Researcher: The target is a DUF930 domain-containing protein: MKNVLNISRSIKKFLIFAAVWSCAVGSACADEHVLNPAQSSYLHSLIKTELRNLDDQNYVNSNWTEAQRVAEFICRPLAQKYVKSLFPKVDKVIMDQGKTNKQRLISSTRLTGNGQYRSGNSWTPFDYECQLSEKTGKALKFNFLSK

The starting minibinder is: QRQRRQREFQRMEQQMEKMFKQKRKQMQKQFKQQHKKSKKKKKKSKKQSNSSSSDANEVEEEFRRNEREFDFQYRFQYRQMMRMYEESQAQQQQ

Backbone model:
Amino acid sequence: MKNVLNISRSIKKFLIFAAVWSCAVGSACADEHVLNPAQSSYLHSLIKTELRNLDDQNYVNSNWTEAQRVAEFICRPLAQKYVKSLFPKVDKVIMDQGKTNKQRLISSTRLTGNGQYRSGNSWTPFDYECQLSEKTGKALKFNFLSK
Amino acid sequence: QRQRRQREFQRMEQQMEKMFKQKRKQMQKQFKQQHKKSKKKKKKSKKQSNSSSSDANEVEEEFRRNEREFDFQYRFQYRQMMRMYEESQAQQQQ
């Protein structure tokens, strides 16, 4: 019982601390609005479904760009399937690399960006594109871009 | 100094992995217990009525939700660690 509570508190403390430190450097995240209303509604519903903690929802909606939210909540599940089909020992897929924000909605149907996958203790970077449905907002296709 | 920051990042990453691994084991243990109870309950009630809505399905869905949220928290934490590391390196130019 105590150990479970301590782990949960440690995770919450770590998240809050990291969020405050992340916001200290004056990088303005301009929120592009490329998605149409159907796509935006779908994205919003995924964020509410995936993040039960309201503070986490508010942070993502306030501090991430539209492209970053699409990458994480719409494209990542398909990315994980694609990467695991190529490299079965991969256990983590992250849709950005943290250096600079490279996620971009080229259009309402095409997202590009950079990410990384982990196998064992090793992270490997990749560039990607993700195709989106204009009607539903769902990810239709994911693939690496060559490097 | 670059070497020191890399060691600090690696230590933070290892601590995070340890905490998440422990929590994941607890979640899986709780799921296995709840899933066993749900299956026993379903067998017992089968004699009286065949309900298409089952407690096993609810337990499984809750576990899947918990797994997704857990995986998001890991990715969120890892992103924040990377940003802190990158900001720390950028400030070296000052």

Modeller: All structures and binding changes here are computed predictions, with none confirmed by measurement.

Researcher: The first candidate is R to K at position 75. This binder arginine forms a salt bridge with target E72 and lies against target I94 and the like-charged R76. Would the replacement mature affinity?

Modeller: No, predicted affinity erodes sharply, so the starting design remains the baseline. The lysine variant has no reliable bound arrangement. Since lysine keeps the charge, arginine's reach or its flat guanidinium group probably matters too.

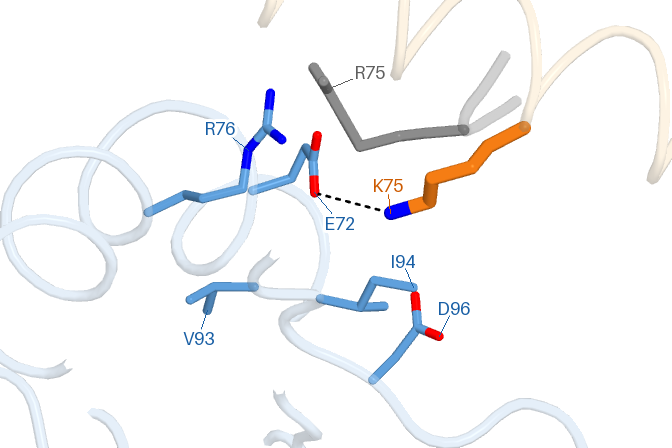
R to K at position 75, with the old side chain gray, the new one orange, and target E72, R76 and I94 blue. Each close-up shows one of several predicted models, with close polar atoms joined by dashes; the discussion ignores those that don't recur across predictions.

Researcher: Binder F72 sits among target L51, W64, E72 and F73. Is F to M at position 72 likely to hurt the interaction?

Modeller: Yes, it is predicted to hurt badly, and phenylalanine stays. The variant cannot be placed on the target with confidence. Methionine is also hydrophobic, but its flexible chain may fill this site less well than a broad ring.

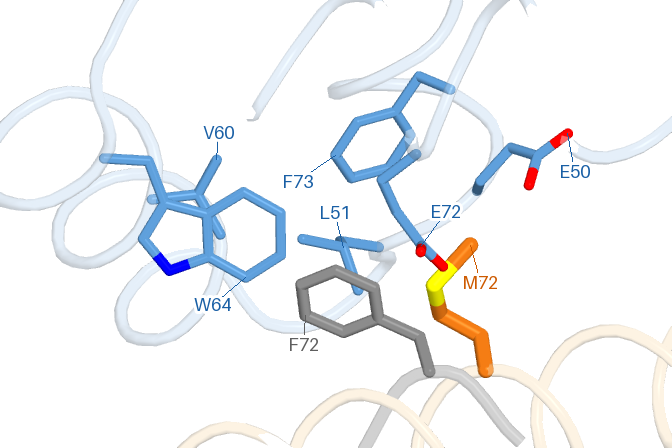
F to M at position 72, with target L51, V60, W64 and F73.

Researcher: Binder R65 lies near another positive residue, target R52. Say whether R to Q at position 65 raises binding.

Modeller: It does in the prediction, and this becomes the baseline. Q65 rests against target R52 and hydrogen-bonds to the backbone of target T49, though binder R68 loses its salt bridge to target E50. Trading repulsion for a neutral polar contact likely explains the gain.

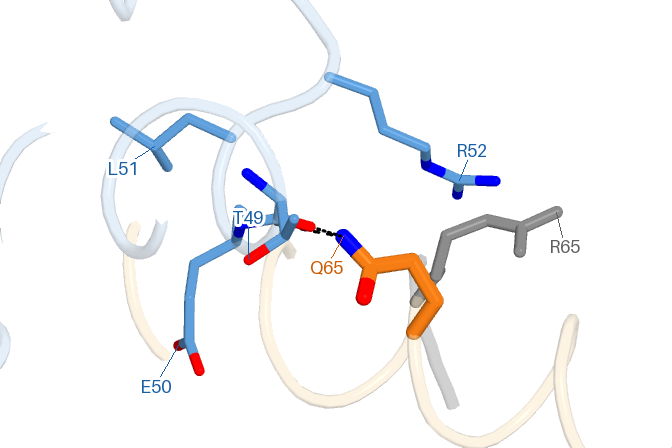
R to Q at position 65, with target T49 and R52.

Researcher: Binder E13 hydrogen-bonds to target W123. Explain what E to Q at position 13 does to binding.

Modeller: It leaves predicted binding about unchanged, so E13 stays. Glutamine only grazes target W123, which suggests that the hydrogen bond contributes little in this baseline.

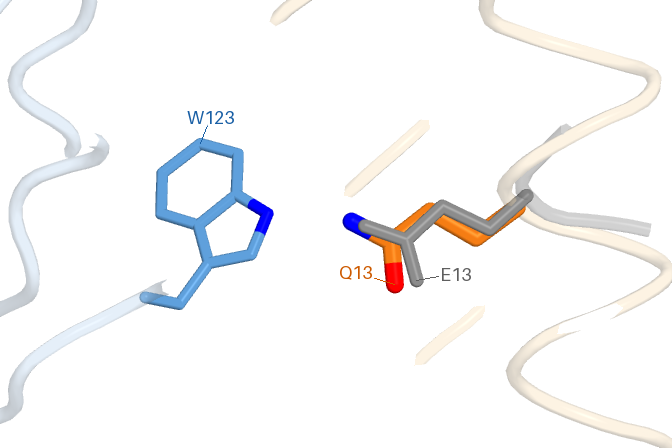
E to Q at position 13, with target W123.

Researcher: Binder Y74 leans on target K92 and hydrogen-bonds to target R118. Would a candidate with Y to W at position 74 outcompete the baseline?

Modeller: Yes, it is expected to, and W74 is carried forward. It lies against target K92, R118 and W123. Binder E13 gains a salt bridge to target R118 and binder R68 regains its bridge to target E50, while binder R79 leaves target W64. The larger ring plausibly buries enough surface to outweigh the lost hydrogen bond.

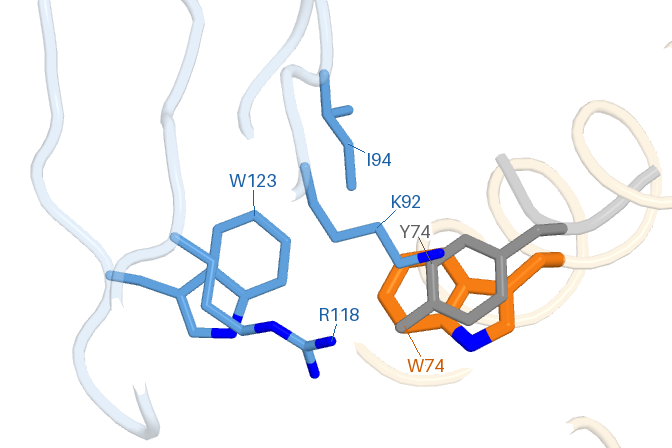
Y to W at position 74, with target K92, R118 and W123.

Researcher: Binder R75 still pairs with target E72 and contacts target R76 and I94. Assume R to G at position 75 is introduced. Is binding predicted to drop?

Modeller: Yes, it is predicted to drop steeply, and the baseline stands. Glycine makes no lasting contact and the binder shifts. Despite some new contacts elsewhere, binder Q65 and W74 come away from target R52 and R118, respectively. Losing the side chain probably removes an anchor, and glycine may also loosen the helix.

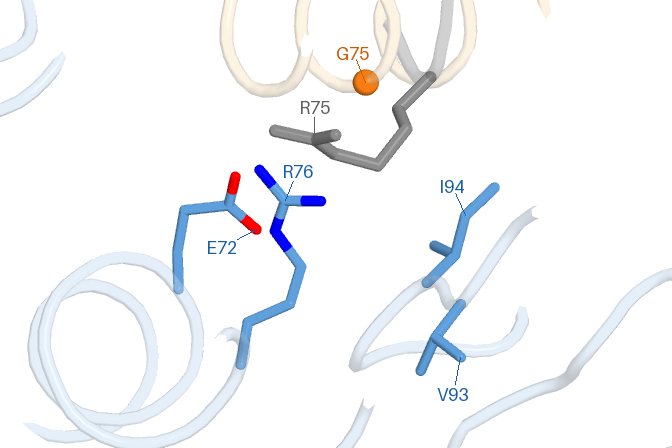
R to G at position 75, with target E72, R76 and I94.

Researcher: Binder F76 rests on target Y59 and W64. Would F to Q at position 76 count as affinity-maturing?

Modeller: Yes, predicted affinity improves, making this the baseline. Q76 keeps only the contact with target W64. The binder moves, so its F72 also reaches target D56 and V60, and its R79 trades target I94 for W64. A slimmer side chain may let these neighbours settle better.

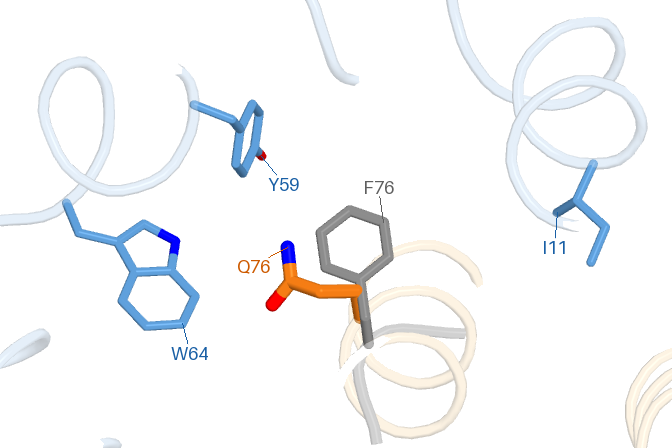
F to Q at position 76, with target Y59 and W64.

Researcher: This candidate combines M to Q at position 12, E to D at position 17, E to Q at position 69 and E to Q at position 86. In the binder, M12 has no stable contact and E17 pairs with target R118. E69 meets target R52 through packing, a salt bridge and a backbone hydrogen bond, while E86 touches target K99 and bonds to its backbone. Is the set likely to hurt?

Modeller: No, it is predicted to help, and all four replacements enter the baseline. The binder repositions, with Q12 still free and D17 keeping the salt bridge. Q69 contacts target L51 and hydrogen-bonds to target D56 and the backbone of R52 and N53. Q86 adds a bond to the backbone of target Q97. Glutamine both donates and accepts hydrogen bonds, which may suit these target loops, but no single replacement can take the credit.

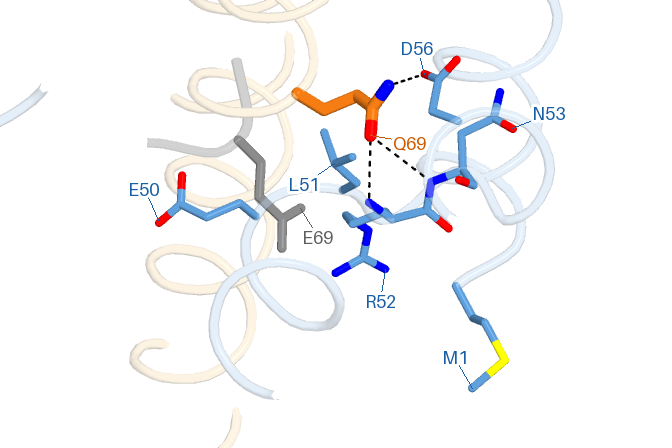
E to Q at position 69, with target L51, R52, N53 and D56.

Researcher: Binder R68 lies against target E50 and forms a salt bridge with it. Say whether R to S at position 68 raises binding.

Modeller: It doesn't; predicted binding is flat, and R68 stays. Serine still touches target E50, and binder Q69 gains a backbone-to-backbone hydrogen bond with that residue. The salt bridge seems dispensable, or the new contacts offset its loss.

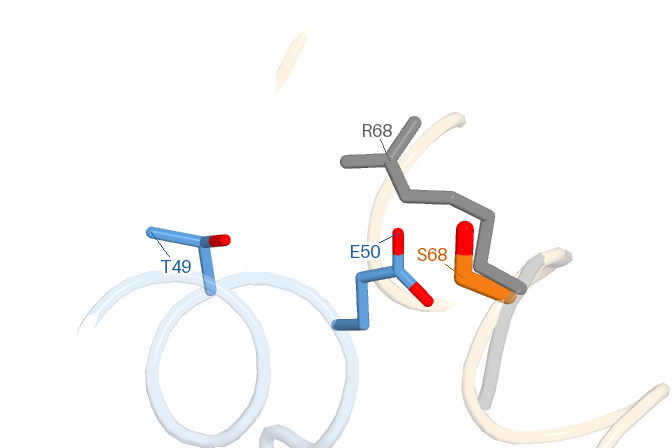
R to S at position 68, with target T49 and E50.

Researcher: Binder F72 now nestles among target L51, D56, V60, W64, E72 and F73. Explain what F to H at position 72 does.

Modeller: It greatly impairs predicted binding and is not kept. Histidine holds no steady contact, the binder shifts, and its Q69 loses hydrogen bonds to target N53 and D56. Taken with methionine, this suggests that the pocket needs a ring that is both large and nonpolar.

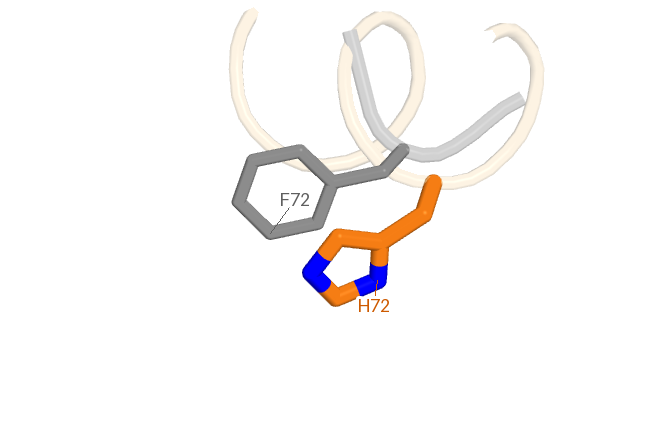
F to H at position 72, with the old binder overlaid on the new pose.

Researcher: Binder K32, in the first helix, has no regular partner on the target. Would K to E at position 32 outcompete the baseline?

Modeller: Plausibly not; they are predicted to be evenly matched, so K32 stays. Glutamate finds no partner either, which is probably why reversing the charge matters so little.

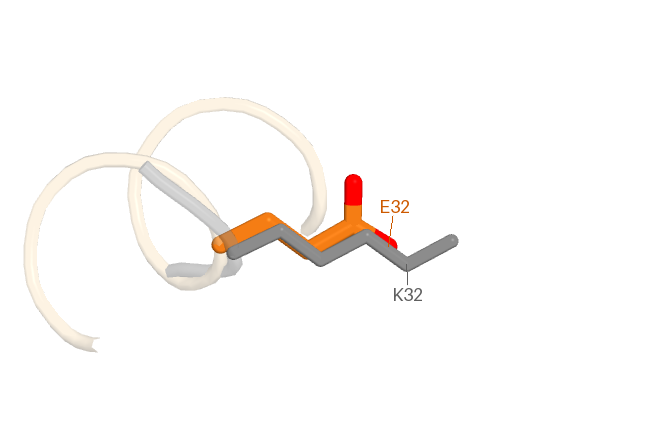
K to E at position 32, with no target residue near enough to show.

Researcher: Binder M19 also lacks a lasting target contact. With M to V at position 19, is binding predicted to drop?

Modeller: No, it is predicted to stay level, and the baseline is unchanged. Valine does not engage the target either, so this position appears to contribute little.

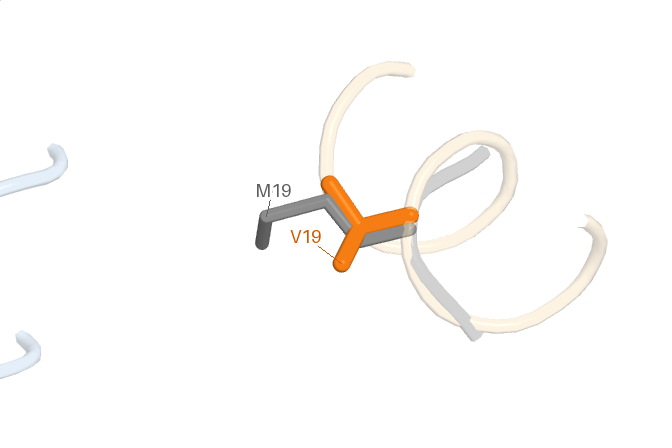
M to V at position 19, with the old binder overlaid on the new pose.

Researcher: Consider E to D at position 13, E to Q at position 62, Q to D at position 73 and Q to E at position 86. In the binder, E13 pairs with target R118 and both touches and hydrogen-bonds to target W123, while E62 grazes target R52. Q73 bonds to target D56, and Q86 to the backbone of target Q97 and K99. Would these mature affinity?

Modeller: No, predicted affinity erodes, and none is kept. D13 retains its polar bonds but not its packing, and Q62 has no stable contact. D73 faces the like charge of target D56, E86 loses the backbone bonds, and binder W74 parts from target R118 and W123. Repulsion and lost hydrogen bonds are plausible causes, though their shares cannot be separated.

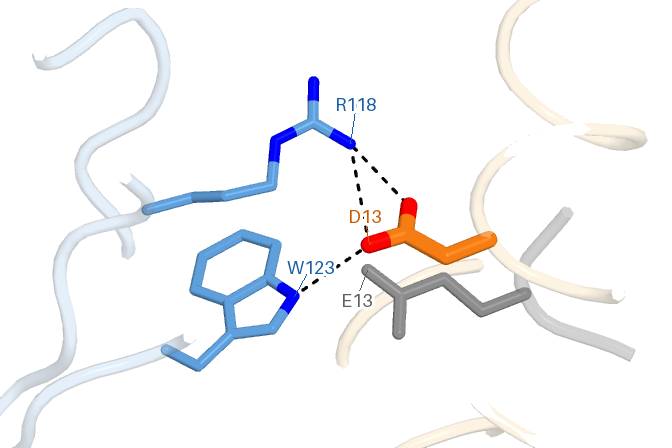
E to D at position 13, with target R118 and W123.

Researcher: Another candidate has Q to Y at position 69, R to Q at position 75, Y to I at position 78 and Q to F at position 80. In the binder, Q69 engages target L51 through N53 and D56, and R75 meets target E72, R76 and I94. Y78 rests on target I94 and W123, hydrogen-bonding to the latter, and Q80 has no steady partner. Is this likely to hurt?

Modeller: Yes, the predicted loss is large, so the baseline holds. Y69 merely leans on target R52, and Q75 offers target E72 a hydrogen bond in place of the salt bridge. I78 scarcely reaches target I94 and W123, and F80 stays unengaged. Weakening several central contacts together probably accounts for the loss.

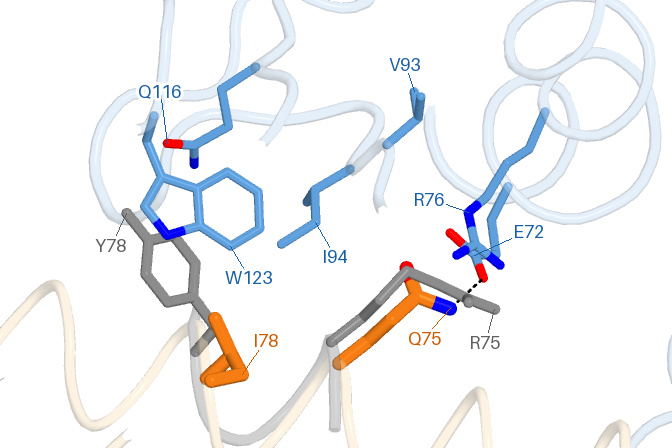
R to Q at position 75 and Y to I at position 78, with target E72, R76, I94 and W123.

Researcher: Binder F70 makes no persistent target contact. Say whether F to L at position 70 raises binding.

Modeller: It doesn't; computed binding is flat, and F70 stays. Leucine is equally unengaged, and although binder Q69 gains packing against target R52 and N53, that apparently adds little.

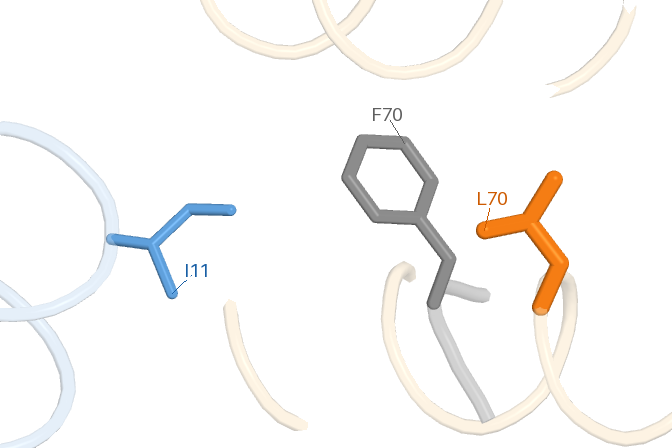
F to L at position 70, with target I11.

Researcher: Take F to Y at position 70, R to I at position 75, Y to F at position 78 and M to V at position 82. In the binder, F70 is free, R75 meets target E72, R76 and I94, Y78 meets target I94 and W123, and M82 lies on target Q97 and G98. Explain what the combination does.

Modeller: It impairs predicted binding and is not carried forward. Y70 stays free, and I75 keeps target I94 but loses the salt bridge. F78 keeps its packing without the hydrogen bond, and V82 only brushes the target loop. Hydrophobic contact seemingly cannot make up for the lost polar bonds and reach, but no one replacement can be blamed.

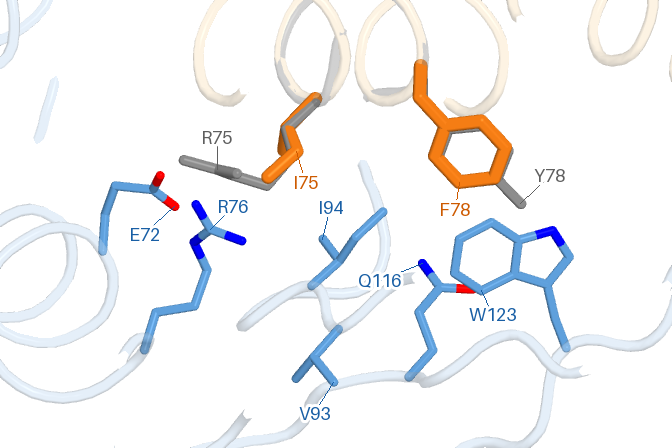
R to I at position 75 and Y to F at position 78, with target E72, R76, I94 and W123.

Researcher: Which design is best overall?

Modeller: The baseline carrying Q12, D17, Q65, Q69, W74, Q76 and Q86 is predicted to bind far better than the start, with a confidently modelled interface. Its sequence is: QRQRRQREFQRQEQQMDKMFKQKRKQMQKQFKQQHKKSKKKKKKSKKQSNSSSSDANEVEEEFRQNERQFDFQWRQQYRQMMRMYQESQAQQQQ

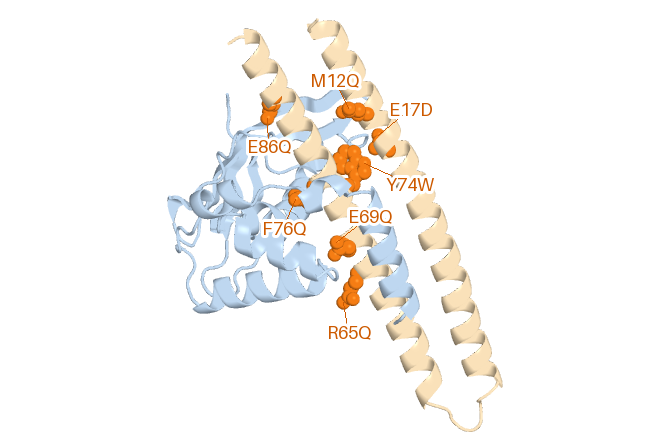
The final complex, with the target pale blue, the binder pale orange and side chains that differ from the start as orange spheres.

Researcher: What does this target want from a binder?

Modeller: The predictions favor two anchors on the binder's second helix: phenylalanine at 72, in the pocket around target L51, V60, W64 and F73, and arginine at 75, pairing with target E72 while lying on target I94. Beside them, they favor tryptophan at 74 against target K92, R118 and W123, and glutamine over phenylalanine at 76.

Toward the edges they favor neutral hydrogen-bonding side chains: glutamine at binder position 65 and, on the evidence of combined replacements only, at 69, 73 and 86. The best design also keeps Y78 on target I94 and W123, R79 paired with target E72 and D96, M82 on the target's Q97 loop, and acids at 13 and 17 near target R118, though their individual importance is less certain. Binder positions 19, 32, 68 and 70 tolerate the replacements tried.

The predictions argue against methionine or histidine at binder position 72 and against giving up arginine at 75, even for lysine. They also disfavor a positive charge at 65 beside target R52 and, more tentatively, a negative one at 73 beside target D56.